Side-chain changes in an antibody Fv against a Candidatus Kaiserbacteria repressor

The site on this repressor from Candidatus Kaiserbacteria mixes positively charged arginines with aromatic and aliphatic side chains, spread over helices, strands and a loop. A binder must therefore cover nonpolar surface while leaving the neighbouring charges either paired or in water. All structures and outcomes here are computational predictions, and none has been measured.

Target sequence: MKDTKKNRKWIKRRLYALHEQKYVSVHDENYSLSEIGQRLIEENKLWSLSIPKPEKWDGQWHVVVFDIPKQKAHVRISFVRMLQNLGFVYYQRSVWIHRHPCEDEVREIALFHDILPFVSFIKAVHVDGSHILRKHFEDS

Starting Fv: VH: QVQLQESGPGLVKPSQTLSLTCTVSAYSITGVSEWNWIRQHPGKGLEWIGYIYHDGSTEYNPSLKSRVTISRDTSKNQFSLKLSSVTAADTAVYYCARQPIVSGALSWGQGTTLTVSS VL: DIQMTQSPSSLSASVGDRVTITCRASQNGIQVLAWYQQKPGKVPKPLIYSTSYLESGVPSRFSGSGSGTDFTLTISSLQPEDVATYFCHQLNFDSDTFGAGTKLELK

Predicted structure:
Amino acid sequence: MKDTKKNRKWIKRRLYALHEQKYVSVHDENYSLSEIGQRLIEENKLWSLSIPKPEKWDGQWHVVVFDIPKQKAHVRISFVRMLQNLGFVYYQRSVWIHRHPCEDEVREIALFHDILPFVSFIKAVHVDGSHILRKHFEDS
Amino acid sequence: QVQLQESGPGLVKPSQTLSLTCTVSAYSITGVSEWNWIRQHPGKGLEWIGYIYHDGSTEYNPSLKSRVTISRDTSKNQFSLKLSSVTAADTAVYYCARQPIVSGALSWGQGTTLTVSS
Amino acid sequence: DIQMTQSPSSLSASVGDRVTITCRASQNGIQVLAWYQQKPGKVPKPLIYSTSYLESGVPSRFSGSGSGTDFTLTISSLQPEDVATYFCHQLNFDSDTFGAGTKLELK
């Protein structure tokens, strides 16, 4: 990156804006991530997750089942959105399915939301409606 | 292909309990599905009433919850709607519908008109 | 609850026109989004499931797209038999919601 006087001014304006939004803390002209800023970075990493497609399908459906308490309803929306971003298919309420191994990715998302105790993982050799599930994954 | 048929009285007096039955054929109501009741007021859109899940658990529209009961009779392959304390505002076409597993679209019954009138 | 705002509420178009109907959710959390066609005096007929998947027997001029809170039904070339009211339908964790409908007429 080219280090010019104009670039340094732009960077300082961005840091001031981030401080005003409470994403960074300042101490003696040094900037560090606030707790809010650290959480934003973690969340962005989760949105960048992807599930690898193996060369050969292992013949198993990877099922995520959850029963998140109503007191935590505010995180259910984010959790499901992240499952959708990973390519999960809705099977029935609170049951989502992926064709490929995904437990590590889902566990990381559930830990971020503090809901891991309410999430279960199942591997299944057969599920009803597998023809429709295959269609969802073959088109991607 | 699943087939659903509503049946009920057609006319109900205010303050009475509306009772409708959906008879299901070509698919068991104990198969994995949500079994829905939906209504459509004259010249208006669709309003979800509630469902009974294949395990017997229910969910209801919060605006109707205090007046709604959905139940089933697995031996007759039927599920039913009861709506208590009806008023003229409950006049509508009532549909039963199946929400399949795996994100399918609803399969709709024929609809039955119910009128609330003195 | 998630409210679905459907627009326009009505529209007129000519045969061959590209028609776009939208549904917007009041918040994220939609698990399933579907589209239905209802002709006068008839039951709703499914068109699209899971946002973009065509139901069997539905003409390929129909398509669906969208994610998050914004969803679109498109008719690429309007035909006379497409005169109907169109509804979106969403599933969330606790309940279902329908859009108010879009009445489509020929010019």
């Amino acid at each position: 990156m080219k280090d010019t006087k104009k670039n340094r001014k732009w960077i300082k304006r961005r840091l001031y804006a981030l401080h005003e939004q409470k994403y960074v803390s300042v101490h003696d002209e040094n900037y560090s991530l606030s707790e809010i800023g650290q959480r934003l970075i973690e969340e962005n990493k989760l949105w960048s997750l992807s599930i690898p497609k193996p060369e050969k399908w292992d013949g198993q459906w990877h099922v995520v089942v959850f029963d998140i308490p109503k007191q935590k309803a505010h995180v259910r929306i984010s959790f499901v959105r992240m499952l959708q971003n990973l390519g999960f298919v809705y099977y029935q309420r609170s049951v989502w399915i992926h064709r490929h191994p995904c437990e590590d990715e889902v566990r990381e998302i559930a830990l971020f939301h503090d809901i891991l105790p309410f999430v279960s993982f199942i591997k299944a050799v057969h599920v009803d409606g597998s023809h429709i599930l295959r269609k969802h994954f073959e088109d991607s | 292909q699943v087939q659903l048929q509503e049946s009920g009285p057609g006319l109900v007096k205010p303050s009475q309990t509306l009772s409708l039955t959906c008879t299901v054929s070509a698919y068991s109501i104990t198969g994995v599905s949500e079994w829905n009741w939906i209504r459509q007021h004259p010249g208006k859109g669709l309003e979800w009433i509630g469902y009974i899940y294949h395990d017997g658990s229910t969910e209801y529209n919060p605006s109707l919850k205090s007046r709604v009961t959905i139940s089933r009779d697995t031996s007759k392959n039927q599920f039913s709607l009861k709506l208590s304390s009806v008023t003229a505002a409950d006049t509508a076409v009532y549909y039963c519908a199946r929400q399949p597993i795996v994100s399918g679209a609803l399969s709709w019954g024929q609809g039955t008109t119910l009128t609330v009138s003195s | 609850d998630i409210q679905m705002t459907q627009s326009p509420s009505s529209l007129s178009a000519s045969v061959g026109d590209r028609v776009t109907i939208t549904c917007r959710a009041s918040q994220n959390g939609i698990q399933v989004l579907a589209w239905y066609q209802q002709k006068p005096g008839k039951v709703p007929k499914p068109l699209i499931y899971s946002t973009s998947y065509l139901e069997s027997g539905v003409p390929s001029r129909f398509s669906g797209s969208g994610s998050g809170t914004d969803f679109t039904l498109t008719i690429s070339s309007l035909q006379p038999e497409d005169v109907a009211t169109y509804f979106c339908h969403q599933l969330n964790f606790d309940s279902d919601t329908f859009g108010a409908g879009t009445k489509l007429e020929l010019k």

The prefixes H: and L: mark the antibody's heavy and light chains, and unprefixed residues belong to the target. Numbering is sequential along each chain and follows no antibody scheme. Each design is made from and compared with the running best, initially the starting Fv.

Design 1. H:Glu34→Leu + H:Val102→Tyr alters two heavy-chain loops. The CDR-H1 glutamate forms a salt bridge with Arg93, while the CDR-H3 valine lies against Tyr91, Ile132 and Leu133 and shares a backbone hydrogen bond with Tyr91. Predicted affinity is lower, and both changes are dropped. No reliable binding geometry emerges. Loss of the charge pair or crowding by tyrosine could each be responsible.

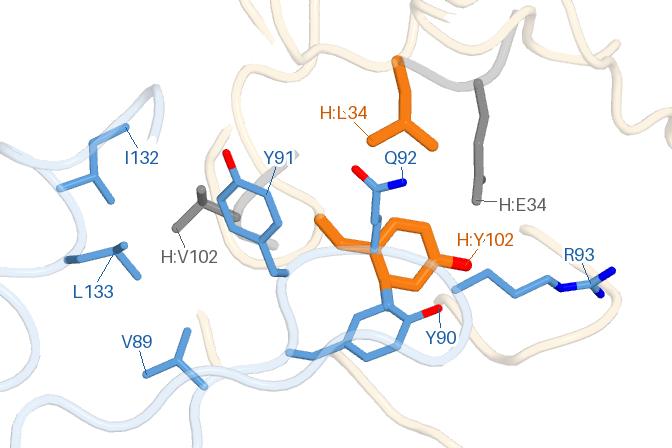
H:Glu34→Leu + H:Val102→Tyr near Tyr91, Arg93 and Ile132, with old side chains gray, new ones orange and target residues blue. Throughout, dashed lines are the polar contacts of just the one model drawn; the description keeps to bonds found in a majority of the models.

Design 2. H:Val102→Gly removes the side chain that meets Tyr91, Ile132 and Leu133. This is predicted to weaken binding, so the starting Fv stands. The complex cannot be modelled with confidence. With the rest of this loop unchanged, glycine probably gives up packing and adds flexibility without compensation.

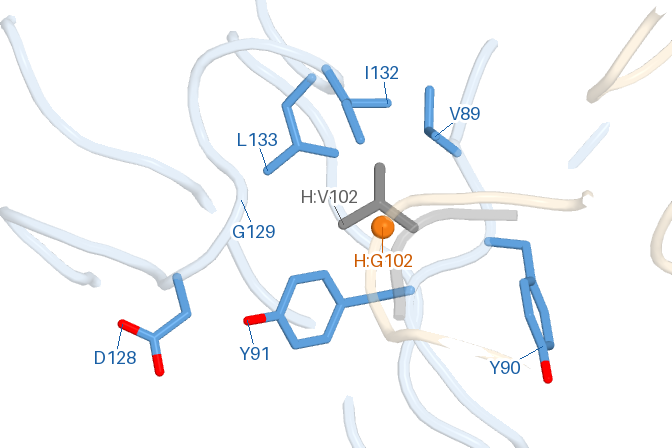
H:Val102→Gly beside Tyr91, Ile132 and Leu133.

Design 3. L:Phe93→Pro replaces a CDR-L3 ring nestled among Phe66, Arg76, Ile77 and Val80. Predicted affinity is lower, and phenylalanine stays. The antibody's placement becomes uncertain. Proline is probably too small to cover this largely nonpolar patch and may also distort the loop.

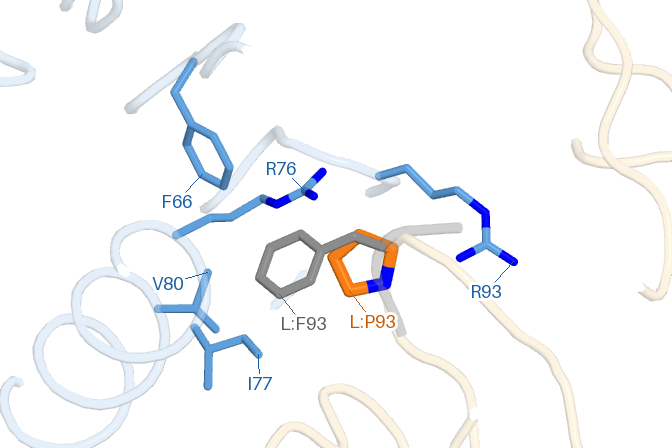
L:Phe93→Pro with Phe66, Arg76, Ile77 and Val80.

Design 4. H:Glu59→Asn removes a charge from a CDR-H2 position that has no persistent target contact. Predicted affinity is higher, and this becomes the running best. Asparagine also makes no lasting contact. Elsewhere, L:Asn28 and the L:Ile30 backbone gain hydrogen bonds to Arg81, while L:Ile30 loses its bond to Gln84 and L:Leu91 its packing against Tyr90. The benefit appears indirect, and the contacts do not establish its cause.

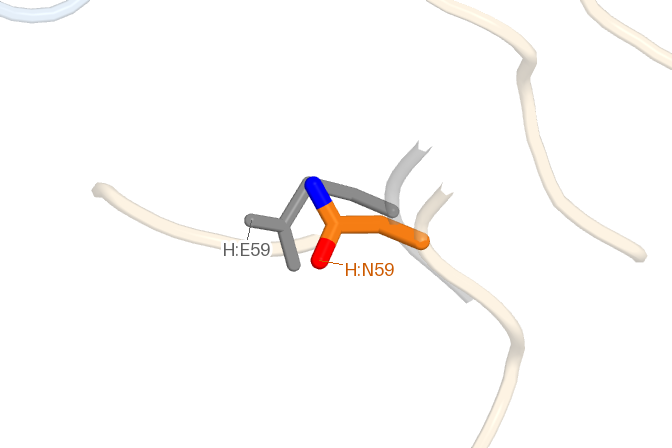
H:Glu59→Asn, with no target residue close enough to draw.

Design 5. H:Gln99→Ile + H:Ile101→Pro + H:Val102→Gly remodels CDR-H3. The glutamine has no stable contact, H:Ile101 rests on Tyr91 and Asp128, and the valine meets Tyr91, Gly129, Ile132 and Leu133. The combination is predicted to strengthen binding, and all three changes are carried forward. H:Ile99 makes no firm contact, proline keeps its predecessor's partners, and glycine retains only the backbone bond to Tyr91. Losses elsewhere include the hydrogen bond from H:Tyr53 to Gln92. Since glycine alone is unfavorable in design 2, its effect seems to depend on context. The adjacent proline may restrain the loop, but no single change can be credited.

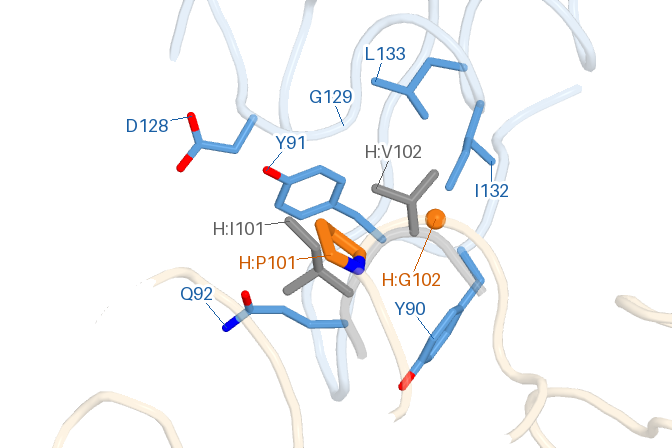
H:Ile101→Pro + H:Val102→Gly near Tyr91, Asp128, Ile132 and Leu133.

Design 6. H:Gly102→Phe + H:Gly104→Ala + L:Leu91→Ser involves both CDR3 loops. H:Gly102 bonds to the Tyr91 backbone, H:Gly104 grazes Tyr90, and the leucine lies against Arg93. Predicted affinity is much lower, and the running best is retained. The model finds no dependable arrangement. Added side chains may disturb a loop shape that relies on glycine, and serine offers less nonpolar surface than leucine.

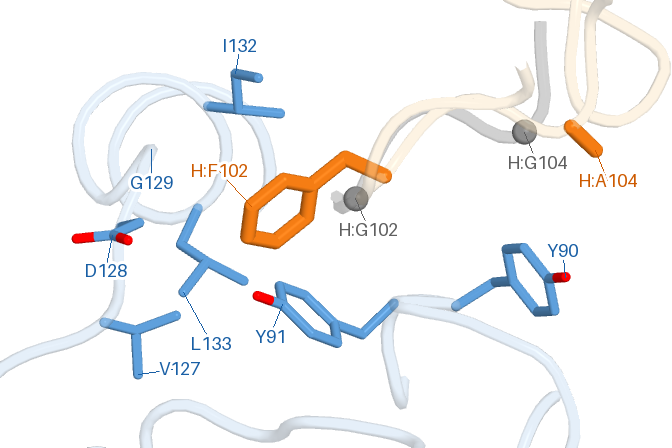
H:Gly102→Phe + H:Gly104→Ala beside Tyr90, Tyr91 and Ile132.

Design 7. L:Ile30→Thr + L:Gln31→Leu changes neighbours in CDR-L1. The isoleucine backbone bonds to Arg81. The glutamine lies against Trp96 and hydrogen-bonds to it, while its backbone bonds to Gln84. Predicted affinity is much higher, and both changes enter the running best. Threonine keeps the Arg81 bond, and leucine settles against Val80, Arg93 and Trp96. H:Val32 now meets Gln92 and L:Leu91 regains Tyr90, while L:Tyr49 loses His136. Leucine plausibly suits these surroundings because it covers nonpolar surface without the cost of stripping water from an amide, although the two changes are not tested separately.

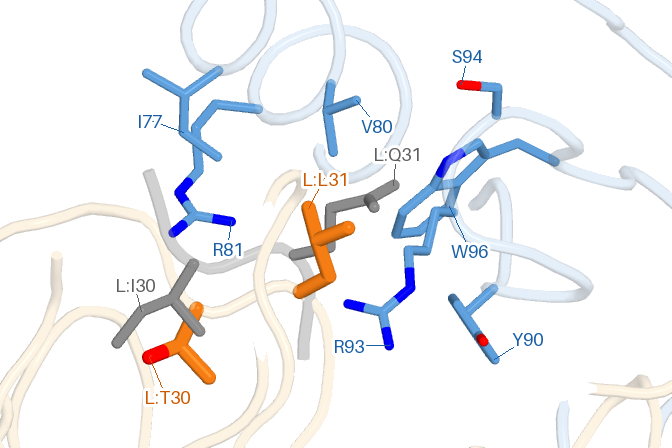
L:Ile30→Thr + L:Gln31→Leu with Val80, Arg81, Arg93 and Trp96.

Design 8. L:Leu33→Val shortens a CDR-L1 residue that makes no sustained contact with the target. Predicted affinity is essentially unchanged, and leucine is kept. Valine likewise stays out of the interface, which may explain the tolerance, although L:Leu91 loses its contact with Tyr90.

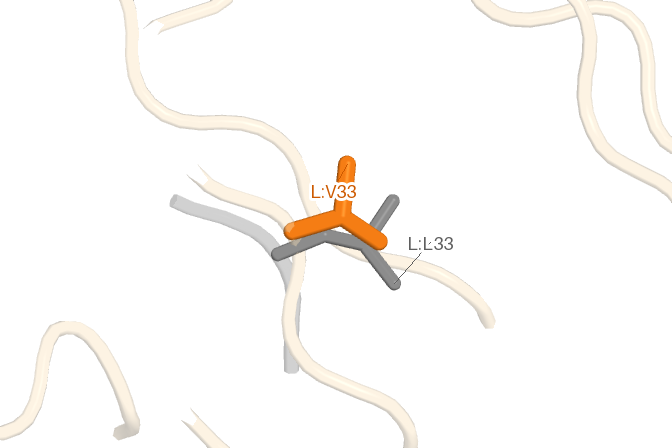
L:Leu33→Val, with no target residue within drawing distance.

Design 9. H:His54→Tyr + L:Leu33→Val + L:Tyr53→Arg combines that change with one in each CDR2. The histidine only brushes Gln92, the leucine has no steady partner, and L:Tyr53 rests on His136. Predicted affinity stays about level, so none is adopted. The new tyrosine also brushes Gln92, and valine remains uninvolved. Arginine packs against and hydrogen-bonds to His136 and forms a salt bridge with Asp139. The cost of desolvating and ordering this long side chain may offset its new bonds.

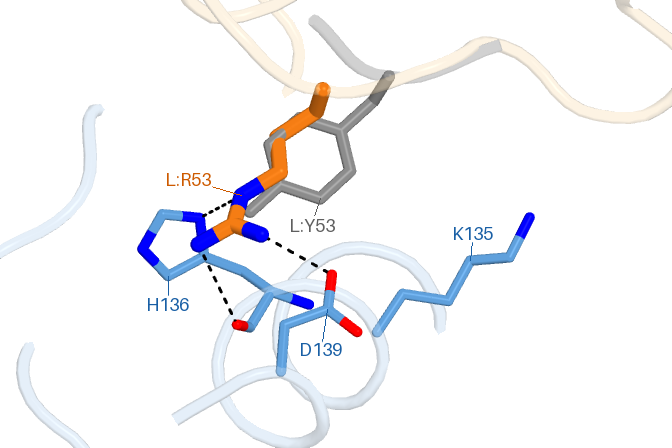
L:Tyr53→Arg near Lys135, His136 and Asp139.

Design 10. H:Ser103→Tyr + L:Tyr49→Asp + L:Asp94→Gly replaces a CDR-H3 serine that skims Tyr90 and Ile132, a framework tyrosine lying against Ile132, and a CDR-L3 aspartate paired with Arg76. The set is predicted to weaken binding greatly and is discarded. H:Tyr103 reaches Ile132, but L:Asp49 holds no contact and L:Gly94 merely grazes Arg93. Losing the salt bridge and the framework packing probably outweighs the new contact.

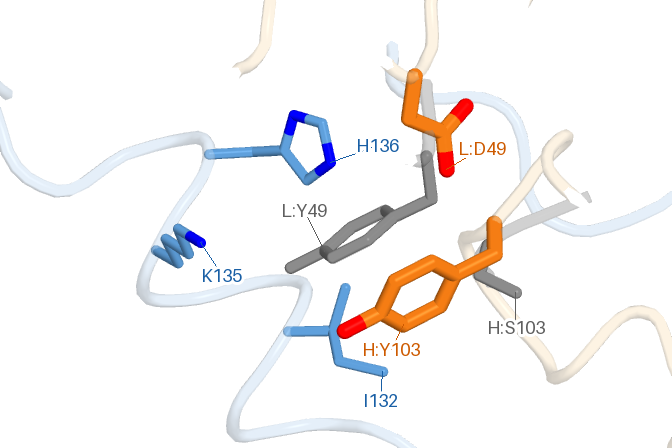
H:Ser103→Tyr + L:Tyr49→Asp beside Ile132, Lys135 and His136.

Design 11. H:Val32→His + H:Glu34→Ala + L:Thr30→Asp alters both CDR1 loops. The valine contacts Gln92, the glutamate pairs with Arg93, and the threonine backbone bonds to Arg81. Predicted affinity is far lower, and the running best stands. With no trustworthy structure, new contacts cannot be assigned. Removal of the glutamate is a plausible cause shared with design 1, though other changes accompany it both times.

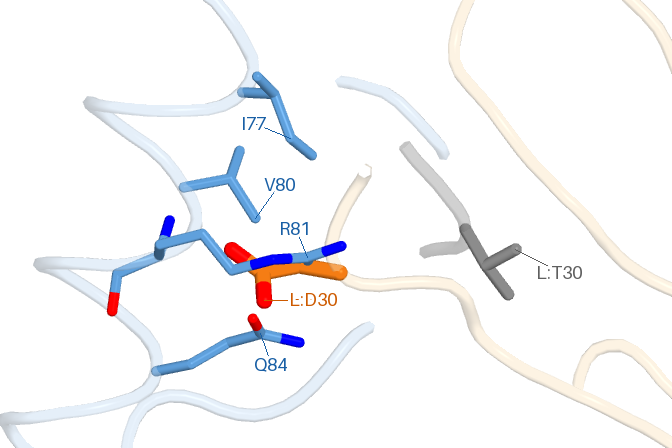
L:Thr30→Asp laid onto the earlier design's pose, near Ile77, Val80, Arg81 and Gln84.

Design 12. L:Leu91→Ile moves the branch point of a CDR-L3 side chain that contacts Tyr90 and Arg93. The change is predicted to leave binding much the same and is not kept. Isoleucine holds Arg93 but loses Tyr90, suggesting, as in design 8, that this particular Tyr90 contact contributes little.

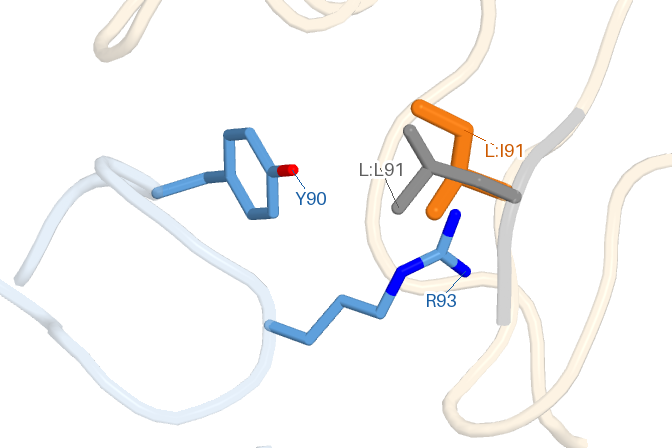
L:Leu91→Ile with Tyr90 and Arg93.

Design 13. H:Ser103→Asp + L:Leu91→Ile + L:Asn92→Phe again spans both CDR3 loops. The serine lightly touches Tyr90 and Ile132, the leucine meets Tyr90 and Arg93, and the asparagine backbone bonds to Arg93. Together they are predicted to weaken binding sharply, and all are dropped. Aspartate lies against Ile132, isoleucine keeps both partners, and phenylalanine adds Ile77 while preserving the backbone bond. Other contacts form elsewhere, but L:Asn28 loses its bond to Arg81. Isoleucine alone is neutral, so the likelier causes are a charge placed against nonpolar Ile132 or a bulky ring that shifts the light-chain loops.

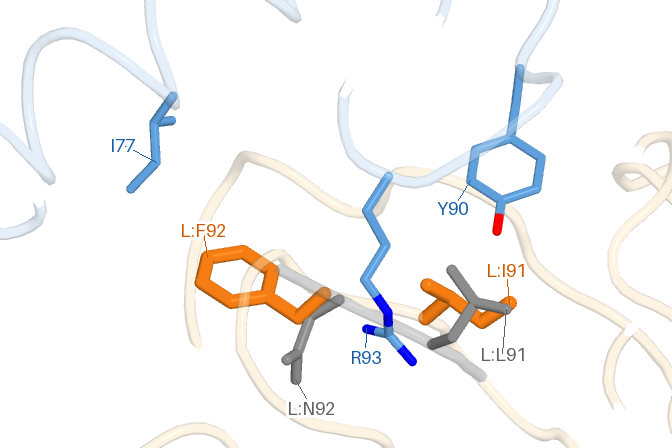
L:Leu91→Ile + L:Asn92→Phe near Ile77, Tyr90 and Arg93.

Design 14. H:Ile99→Leu + H:Gly104→Ile changes two CDR-H3 residues in marginal contact with Tyr90. Predicted affinity is lower, and neither is retained. H:Leu99 has no stable contact, H:Ile104 and L:Leu31 now meet Tyr90, and H:Val32 loses Gln92. A side chain in place of H:Gly104 may displace the loop, which would also fit design 6, but neither design isolates that effect.

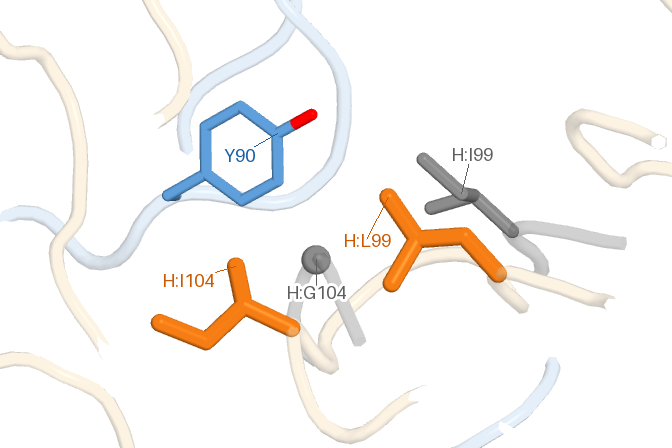
H:Ile99→Leu + H:Gly104→Ile beside Tyr90.

Design 15. H:His54→Tyr exchanges the CDR-H2 ring that just reaches Gln92. Predicted affinity is about the same, and histidine stays. Tyrosine makes an equally faint contact, consistent with a peripheral position that accepts either ring.

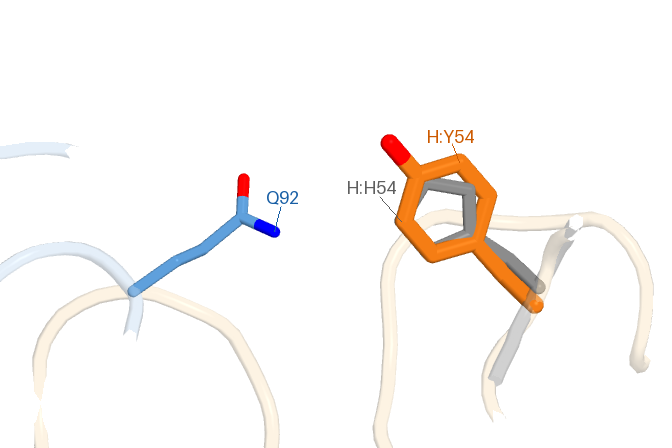
H:His54→Tyr next to Gln92.

The overall best is design 7, whose predicted affinity is much higher than that of the starting Fv and whose interface is modelled with confidence. It carries H:Glu59→Asn + H:Gln99→Ile + H:Ile101→Pro + H:Val102→Gly + L:Ile30→Thr + L:Gln31→Leu.

Final Fv: VH: QVQLQESGPGLVKPSQTLSLTCTVSAYSITGVSEWNWIRQHPGKGLEWIGYIYHDGSTNYNPSLKSRVTISRDTSKNQFSLKLSSVTAADTAVYYCARIPPGSGALSWGQGTTLTVSS VL: DIQMTQSPSSLSASVGDRVTITCRASQNGTLVLAWYQQKPGKVPKPLIYSTSYLESGVPSRFSGSGSGTDFTLTISSLQPEDVATYFCHQLNFDSDTFGAGTKLELK

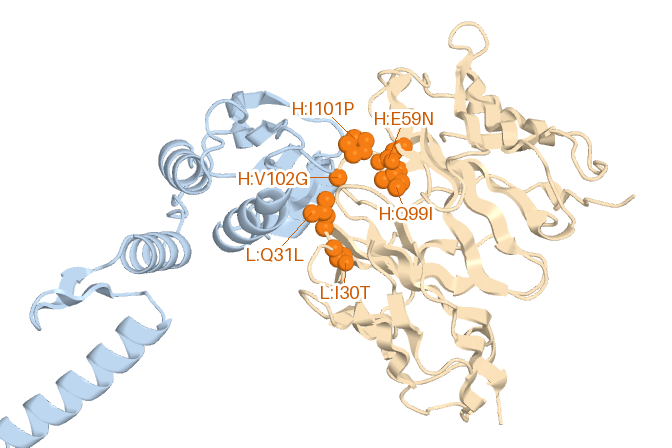
The whole final complex, with the target pale blue, the binder pale orange and the side chains that differ from the start as orange spheres.

The predictions favor a binder that combines nonpolar packing with partners for the target's arginines. An aromatic ring at L:Phe93 covers Phe66, Ile77 and Val80, and an aliphatic side chain at L:Leu31, introduced together with L:Thr30, fits against Val80 and Trp96. L:Val32 and L:Leu91 meet Tyr90, and L:Tyr49 covers Ile132. Acidic H:Glu34 and L:Asp96 pair with Arg93, as L:Asp94 does with Arg76. Arg93 also bonds to the CDR-L3 backbone, and Arg81 to L:Asn28 and the L:Thr30 backbone. In CDR-H3, the favored arrangement is a backbone bond to Tyr91 from H:Gly102, accompanied by H:Pro101 and H:Ile99. Outside the contact surface, neutral H:Asn59 is preferred to glutamate.

The predictions disfavor proline in place of L:Phe93 and the lone removal of the H:Val102 side chain from the starting loop. They also disfavor designs that remove the arginines' acidic partners or enlarge heavy-chain positions 102 to 104, although that evidence comes from combined changes. Conservative changes at H:His54, L:Leu33 and L:Leu91 make little difference, and additional contacts do not by themselves ensure higher predicted affinity.